The target was a cupin type-2 domain-containing protein, possibly represented by a single domain.

Target sequence: MDIVRAGSHPAMKGPTDWFTGSVKVEMLFNAIDKERVQGANVTFEPGARTAWHTHPLGQTLIVISGLGRVQRWGGPIEEIRPGDVVWFAPGEKHWHGAAPDQAMTHTAIQEVLNGTTVEWMEQVSDAQYGA

Starting nanobody, numbered sequentially along the chain: QVQLVESGGGVVQPGRSLRLSCAASGSMLNAYLIGWYRQAPGKQRELVASIFIPLKSLNYADSVKGRFTISRDNSKNTMYLQMNSLKPEDTAVYYCYATANDEDSDDYDDVIEYWGQGTQVTVSS

Here is the predicted structure of the unmutated complex.
């Protein structure tokens, strides 16, 4: 049994290649050897968001704090709030991030397939974001 | 003190392959973003491929998807760019890079970026 205390997780800047705005990524656990599941807490500052992307084995978000936005390709923007759980199916093109005037933190859980967890696509424009 | 050294560049005909290598000399164990940029004559430096290591997240420029593959070998402290089906448009100086947290700072936004000196790739018809 290993306990990693809150606040001790390494924090990294979300790369501008795949994020718009200021994003903090904190790894909670990672797939090592034969393990397939990884988890991170991701904090988006107001207006910040991911690029459009897919996950080969899907992705689960659990909203921890703040007010978020999600959208599947071809669908409407949906707001998400603390306690909400979002499931994106394998291959479903989507993005997620914070509301325009409020930060958001969610846990992201996803699985590794053939050494990768995500396929990044184009950035979400300001027009698409609705800002 | 980290130095990145690229190798494997050269002159090749269209349709051929090259494999670029980027060896790190020194302690680069804390790098979490690694990748390749390129700069063609008269153009801005552009991303080619990258790995965000903690998320196991790979990114490729649209112009190279399906042709280029980024990889790394931790035991050799080396990353690679396999470039297949090369086109004249791929002619550029290729730079490897790495990003790590500044260990002297408490702010996760304070990063150190390392860049190689570049290696020339020329695809001549």
């Amino acid at each position: 049994m290993d306990i990693v205390r809150a606040g001790s997780h390494p924090a990294m800047k979300g790369p501008t290649d795949w994020f718009t705005g200021s994003v903090k990524v904190e790894m909670l656990f990672n797939a090592i050897d034969k393990e397939r599941v990884q988890g991170a807490n991701v904090t988006f500052e107001p207006g910040a968001r991911t690029a459009w992307h897919t996950h080969p084995l899907g992705q689960t978000l659990i909203v921890i704090s703040g007010l978020g936005r999600v959208q599947r390709w071809g669908g409407p923007i949906e707001e998400i709030r603390p306690g909400d759980v979002v499931w994106f199916a394998p291959g479903e093109k989507h993005w997620h991030g914070a509301a325009p005037d409020q930060a958001m933190t969610h846990t992201a859980i996803q699985e590794v397939l053939n050494g990768t967890t995500v396929e990044w696509m184009e950035q979400v424009s300001d027009a698409q974001y609705g800002a | 003190q980290v130095q990145l050294v690229e190798s494997g560049g050269g002159v090749v005909q269209p349709g051929r392959s090259l494999r670029l290598s980027c060896a790190a000399s020194g302690s680069m164990l804390n790098a979490y973003l690694i990748g390749w940029y390129r700069q063609a004559p008269g153009k801005q430096r552009e991303l080619v491929a990258s790995i965000f290591i903690p998320l196991k997240s790979l990114n490729y420029a649209d112009s190279v998807k399906g042709r280029f593959t980024i990889s790394r070998d931790n035991s050799k402290n080396t990353m690679y760019l396999q470039m297949n089906s090369l086109k004249p448009e791929d002619t550029a100086v290729y730079y490897c890079y790495a990003t790590a947290n500044d260990e002297d700072s408490d702010d996760y936004d304070d990063v150190i970026e390392y860049w190689g000196q570049g290696t020339q790739v020329t695809v001549s018809s």

All structures and binding changes described here were predicted by computation, not observed in an experiment.

In round 1, the binder received Asp109→Arg in CDR3, and its predicted affinity increased. The aspartate had only grazed target Lys13, whereas the arginine formed a salt bridge with target Glu45. The gain could have come from the new ion pair or simply from removing a negative charge near that glutamate. This variant became the parent sequence, the leading design on which further substitutions were made.

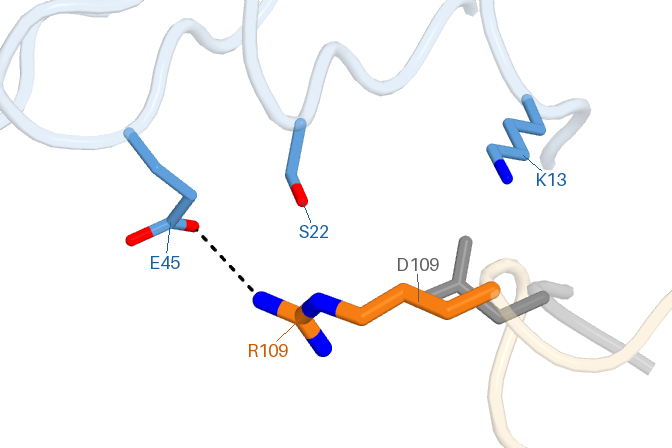
Asp109→Arg is shown with the old side chain in gray, the new one in orange, and target Lys13, Ser22 and Glu45 in blue. Dashes in these pictures mark polar contacts in a single prediction; the text goes by what most predictions agree on, which may be fewer bonds.

In round 2, the effect of Phe52→Thr, Leu55→Tyr and Asn59→Met, all in CDR2, was to weaken predicted binding greatly. In the parent sequence, Phe52 had rested against target Pro15 and Val25, Leu55 against target Met27, and Asn59 against target Trp18. The variant could not be placed reliably on the target. Trading a phenyl ring for a small polar group may have cost hydrophobic contact, but no one substitution could be blamed. The parent sequence was kept.

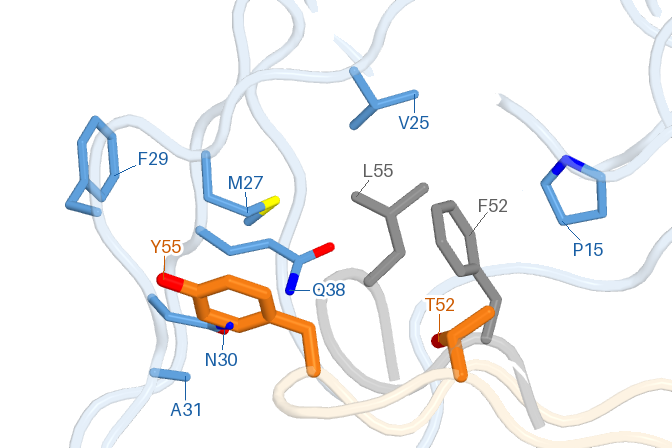
Leu55→Tyr and Phe52→Thr are overlaid on the earlier design's pose, near target Pro15, Val25 and Met27.

Compared with the parent sequence, the round 3 variant, Leu55→Asn with Tyr97→Arg and Tyr108→Leu, was predicted to bind far worse and was discarded. Its position on the target was uncertain. Tyr97 had scarcely reached target Asp17, but Leu55 had covered target Met27, and Tyr108 in CDR3 had lain across target Ala11, Lys13, Val23 and Lys24. Disturbing two separate packing sites at once was a plausible cause.

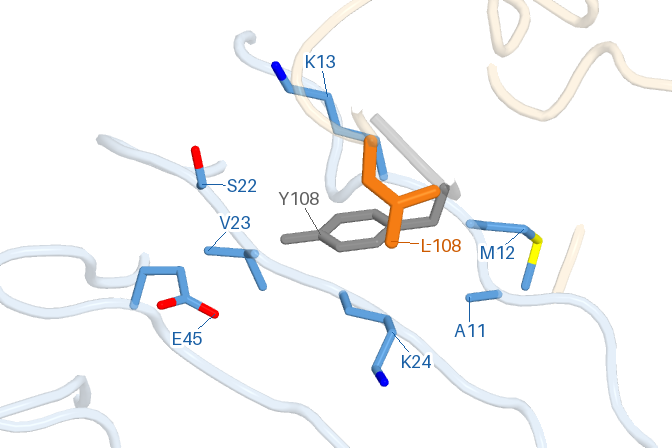
Tyr108→Leu is shown with target Ala11, Met12, Lys13, Val23 and Lys24.

Round 4 combined Leu33→Tyr in CDR1 with Ser57→Ala and Leu58→Ile in CDR2, and predicted affinity rose. Tyr33 preserved the leucine's contact with target Pro15 and added a hydrogen bond to target Asp17, as a ring bearing a hydroxyl can. Ala57 gave up the serine's hydrogen bond to target Trp120, while Ile58, like the leucine before it, only brushed the target loop around Thr116. Elsewhere, the binder's Leu55 backbone gained a hydrogen bond to target Gln38, and its Tyr108 reached target Met12. The credit could not be divided, and all three substitutions entered the parent sequence.

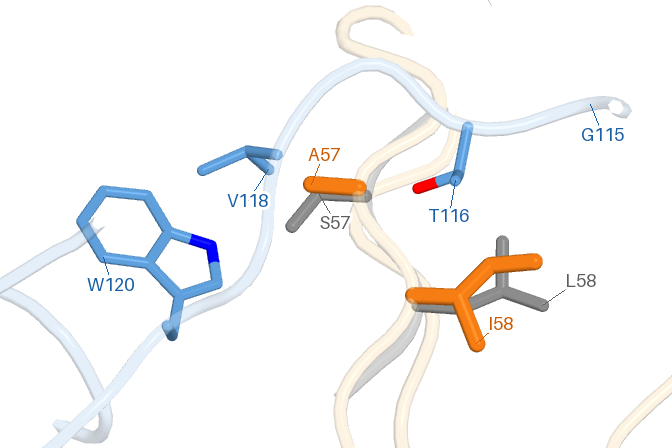
Ser57→Ala and Leu58→Ile are shown beside target Gly115, Thr116, Val118 and Trp120.

What Leu55→Phe, Ile58→Thr and Tyr108→Leu did in round 5 was to weaken modelled binding. Phe55 reached target Phe19 and Trp120 in addition to Val25 and Met27, but the backbone hydrogen bonds from this position to target Gln38 and Thr117 disappeared. The neighboring binder residue Lys56 also lost contacts, and Thr58 hardly met the target. Leu108 retained only target Lys24 from the tyrosine's broad footprint. The extra packing and a new hydrogen bond from binder Asn59 to target Asp17 apparently did not offset these losses, and the variant was dropped.

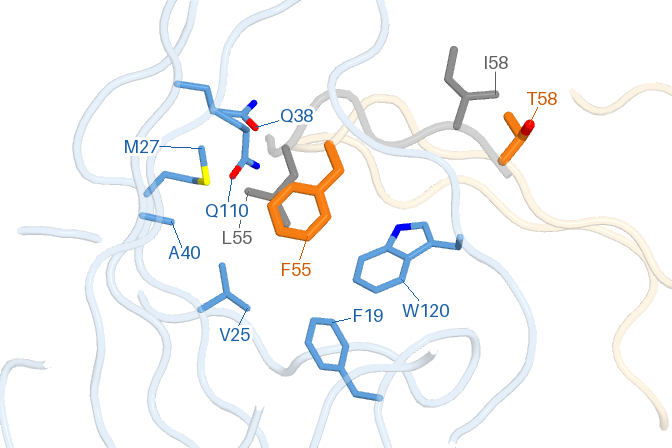
Leu55→Phe and Ile58→Thr are shown with target Phe19, Val25, Met27, Gln38 and Trp120.

Relative to the parent sequence, Tyr33→Arg in round 6 was expected to bind less well. Arginine still lay against target Pro15 and replaced the hydrogen bond to target Asp17 with a salt bridge. However, the binder lost the bond from its Leu55 backbone to target Gln38, along with a salt bridge from framework Lys65 to target Glu119. The rigid ring may have seated the binder better than a flexible charged chain did. Tyr33 stayed.

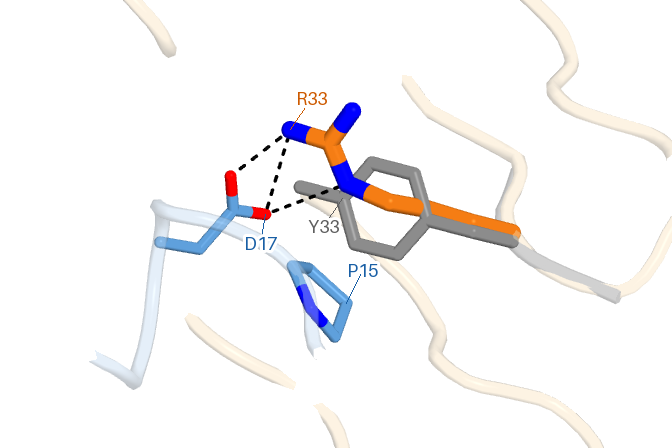
Tyr33→Arg is shown next to target Pro15 and Asp17.

Round 7 introduced Tyr32→His, Asn101→Val and Arg109→Gly, and computed affinity fell sharply. Tyr32 in CDR1 had contacted target Met12 and hydrogen-bonded to the backbone of target Lys13. Asn101 in CDR3 had bonded to the backbone of target Ala11, which a valine side chain cannot do, and Arg109 had paired with target Glu45. No dependable pose emerged, so the idea that these polar contacts had jointly anchored the loops remained an inference. None of the substitutions was kept.

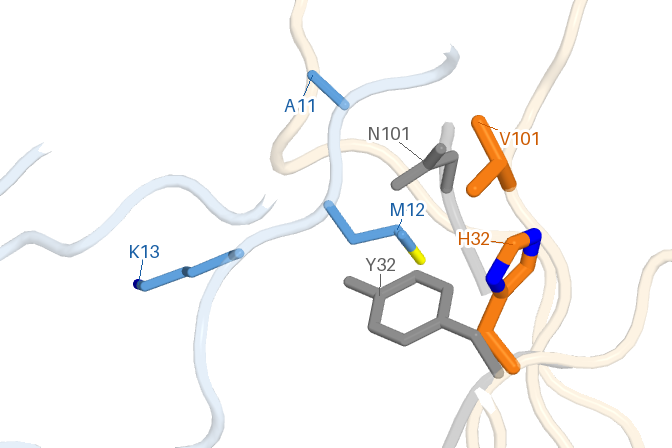
Tyr32→His and Asn101→Val are shown with target Ala11, Met12 and Lys13.

In round 8, Ser50→Ala, Phe52→Gly and Tyr108→Arg weakened predicted binding severely and were rejected. The variant had no well-defined placement. Ser50 had been marginal to the interface, but glycine removed the whole side chain that had met target Met12, Pro15 and Val25. Arginine at 108 would also have brought a positive charge toward target Lys13 and Lys24. Either change could have been costly.

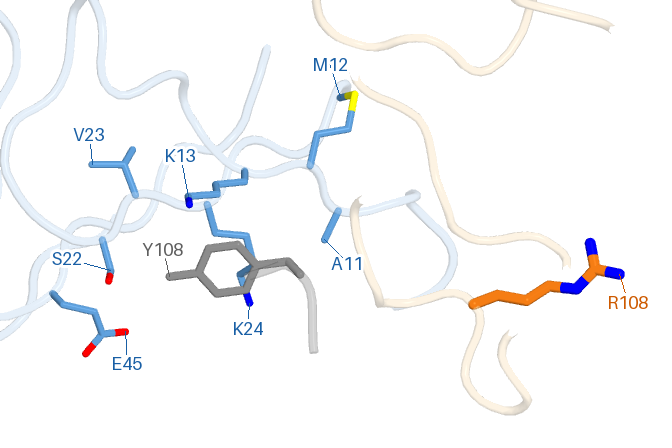
Tyr108→Arg is overlaid on the earlier design's pose, near target Lys13, Val23 and Lys24.

Against the parent sequence, the round 9 combination of Pro54→His, Leu55→Glu and Tyr108→Lys was predicted to bind worse. The binder adopted a different pose. Pro54 and Leu55 had together covered target Met12, Val25 and Met27, whereas His54 and Glu55 made hydrogen bonds around target Gln38 and Thr117. Lys108 left the tyrosine's site and only skimmed target Asp2 and Ile32. The new polar contacts seemed a poor exchange for the lost nonpolar ones, and the parent sequence stood.

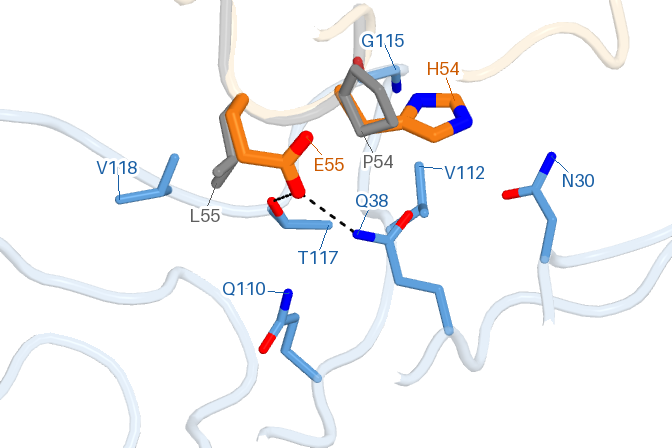
Pro54→His and Leu55→Glu are shown near target Gln38, Val112, Gly115 and Thr117, with the old binder overlaid on the new pose.

Round 10 tested Tyr108→Glu alone, and predicted affinity decreased greatly. Glutamate formed a salt bridge with target Lys24 and still touched target Ala11, but it no longer covered target Met12, Lys13 or Val23. The bond between the binder's Leu55 backbone and target Gln38 was also lost. Lysines offer long hydrocarbon stems as well as charged tips, and this patch apparently favored a broad ring over a complementary charge. Tyr108 was retained.

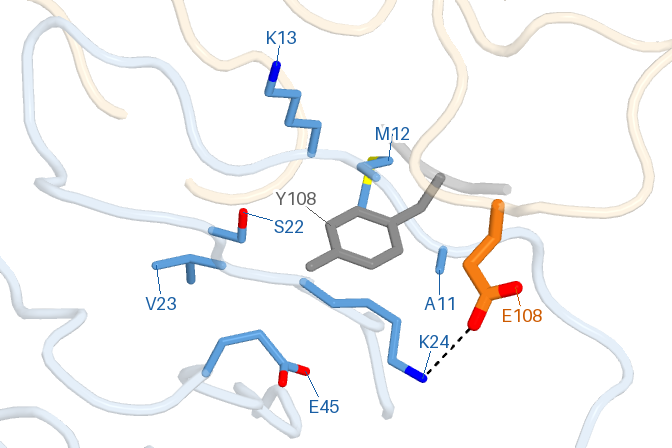
Tyr108→Glu is shown among target Ala11, Met12, Lys13, Val23 and Lys24.

The effect of Tyr32→Arg, Lys56→Asn and Tyr108→Ala in round 11 was a large loss of predicted binding, and the variant was set aside. It could not be positioned with any certainty. Both tyrosines had lain on the target segment around Met12, while Lys56 had contacted target Ala31 and Val112 and made backbone hydrogen bonds to target Thr116 and Thr117. All three binding loops had changed, so the loss could not be traced to one.

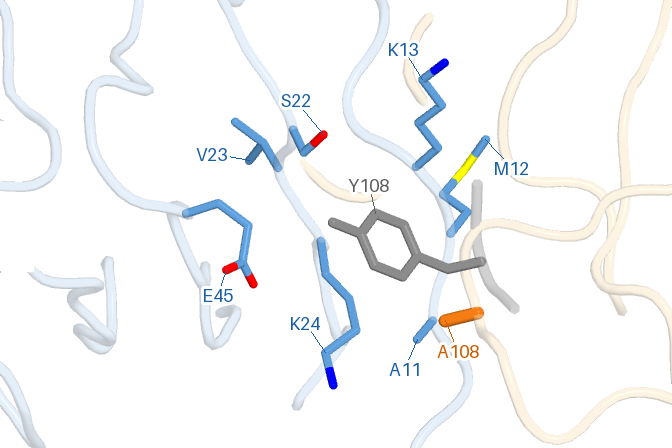
Tyr108→Ala is shown with target Ala11, Met12, Lys13, Val23 and Lys24.

Versus the parent sequence, Tyr33→Ile in round 12 was modelled to bind more weakly and was not adopted. Isoleucine kept the contact with target Pro15 but could not hydrogen-bond to target Asp17, and the salt bridge from binder Lys65 to target Glu119 vanished again. Together with round 6, this suggested that neither greasy bulk nor charge could replace tyrosine's combination of ring and hydroxyl.

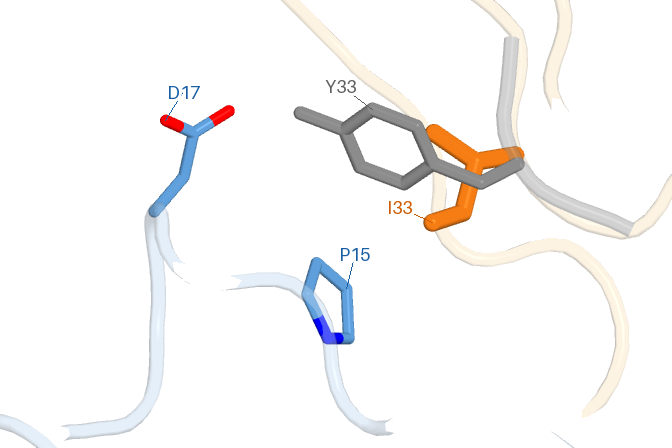
Tyr33→Ile is shown beside target Pro15 and Asp17.

Round 13 made the substitution Arg109→Gln, and predicted affinity roughly matched that of the parent sequence. Glutamine lost the salt bridge to target Glu45 and only lightly touched target Lys13 and Ser22, while binder Lys56 lost its packing against target Ala31. The salt bridge therefore seemed dispensable, and the round 1 gain more likely reflected removal of the aspartate. With no advantage to the change, Arg109 remained.

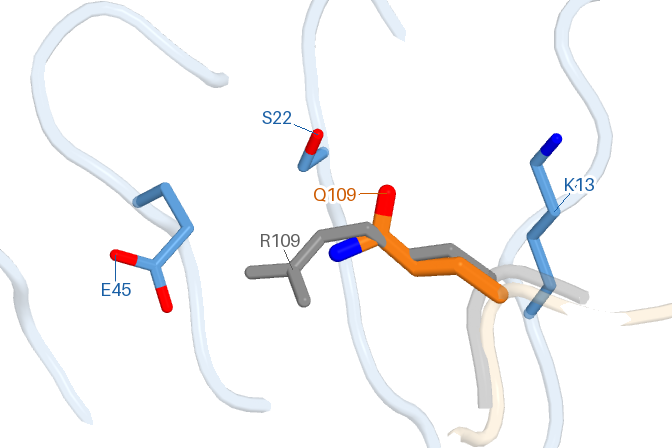
Arg109→Gln is shown with target Lys13, Ser22 and Glu45.

What Tyr108→Pro did in round 14 was to weaken predicted binding. Proline contacted target Ala11 and Lys24 and gained a backbone-to-backbone hydrogen bond with target Lys13, but lost the packing on target Met12, Lys13 and Val23. The penalty was milder than with glutamate, yet it again suggested that the reach of the aromatic ring mattered. The parent sequence was unchanged.

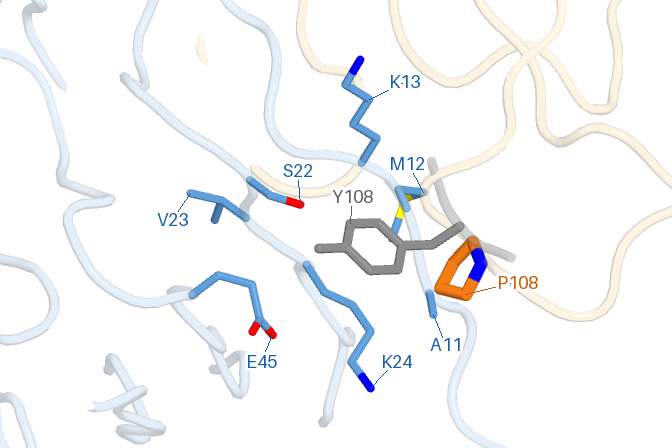
Tyr108→Pro is shown near target Ala11, Lys13, Val23 and Lys24.

Compared with the parent sequence, the round 15 variant, Lys56→Arg with Tyr108→Glu and Arg109→Gln, was expected to bind worse and was dropped. Arg56 kept the contact with target Val112 and the hydrogen bond to the backbone of target Ala31, but lost the backbone bonds to target Thr116 and Thr117. Glu108 again traded packing for a salt bridge with target Lys24, and Gln109 did not pair with target Glu45. The decline was smaller than for Tyr108→Glu alone. Binder Asn59 gained contacts with target Asp17, but other bonds were lost, and the contacts did not clearly explain the difference.

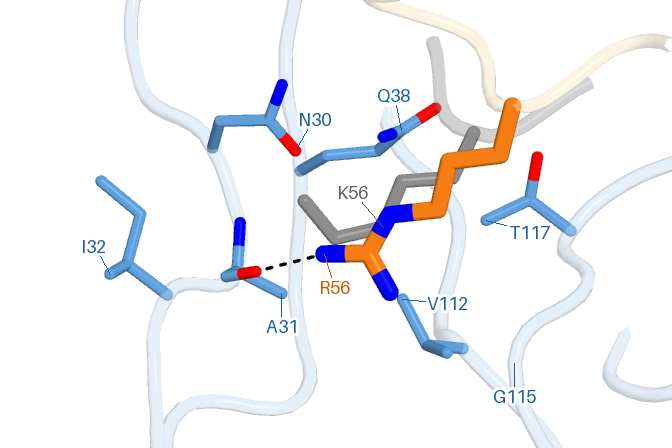
Lys56→Arg is shown with target Ala31, Val112, Gly115 and Thr117.

Round 16 combined Asn30→Asp in the binder's CDR1 with Thr99→Gln and Ala100→Gly in CDR3, and predicted affinity increased. None of the three original residues had made steady contact with the target, and neither Asp30 nor Gly100 did so. The longer Gln99, however, reached the backbone of target Lys13 with a hydrogen bond. Binder Tyr33 also gained a hydrogen bond to target Trp18, against which framework Leu47 now rested. These additions plausibly helped, although no substitution was tested separately. All three were carried forward.

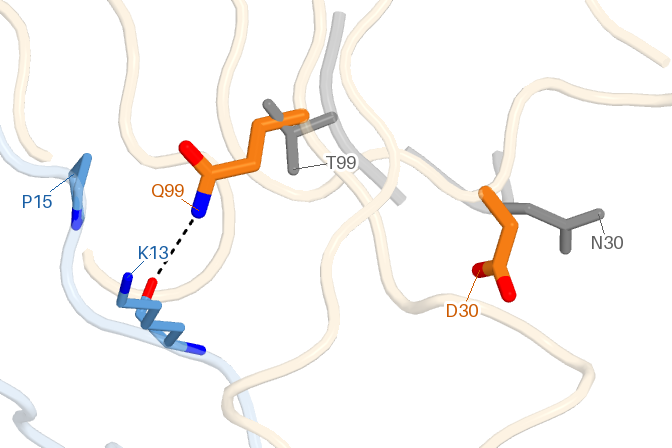
Thr99→Gln and Asn30→Asp are shown with target Lys13 and Pro15.

The round 16 variant was the best design overall, with a confidently modelled interface and predicted binding far stronger than that of the starting nanobody. It carried Asn30→Asp, Leu33→Tyr, Ser57→Ala, Leu58→Ile, Thr99→Gln, Ala100→Gly and Asp109→Arg.

Final sequence: QVQLVESGGGVVQPGRSLRLSCAASGSMLDAYYIGWYRQAPGKQRELVASIFIPLKAINYADSVKGRFTISRDNSKNTMYLQMNSLKPEDTAVYYCYAQGNDEDSDDYRDVIEYWGQGTQVTVSS

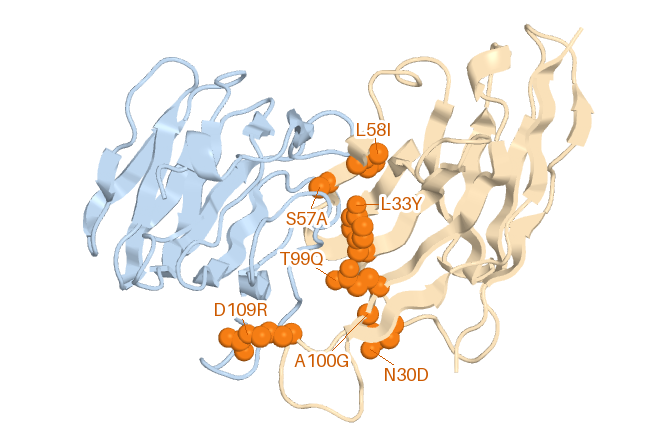
The whole final complex is shown with the target in pale blue, the binder in pale orange, and side chains that differ from the start as orange spheres.

For this target, the predictions favored aromatic coverage supported by hydrogen bonds. The clearest preferences were for tyrosine at binder position 108, spread over target Ala11, Lys13, Val23 and Lys24, and at binder position 33, resting on target Pro15 and bonding to target Asp17 and Trp18. They also favored keeping the binder's nonpolar Phe52, Pro54 and Leu55 over target Met12, Val25 and Met27, and the backbone bonds from binder positions 54 to 56 to target Gln38, Thr116 and Thr117, although these residues were only changed in combinations. The binder's Tyr32, Gln99 and Asn101 supplied polar groups for the target backbone at Ala11 and Lys13, likewise without individual tests. At binder position 109, arginine or glutamine was favored and aspartate was not. The changes to avoid were shrinking the aromatic side chains and exchanging their packing for a salt bridge, even where an opposite charge lay within reach.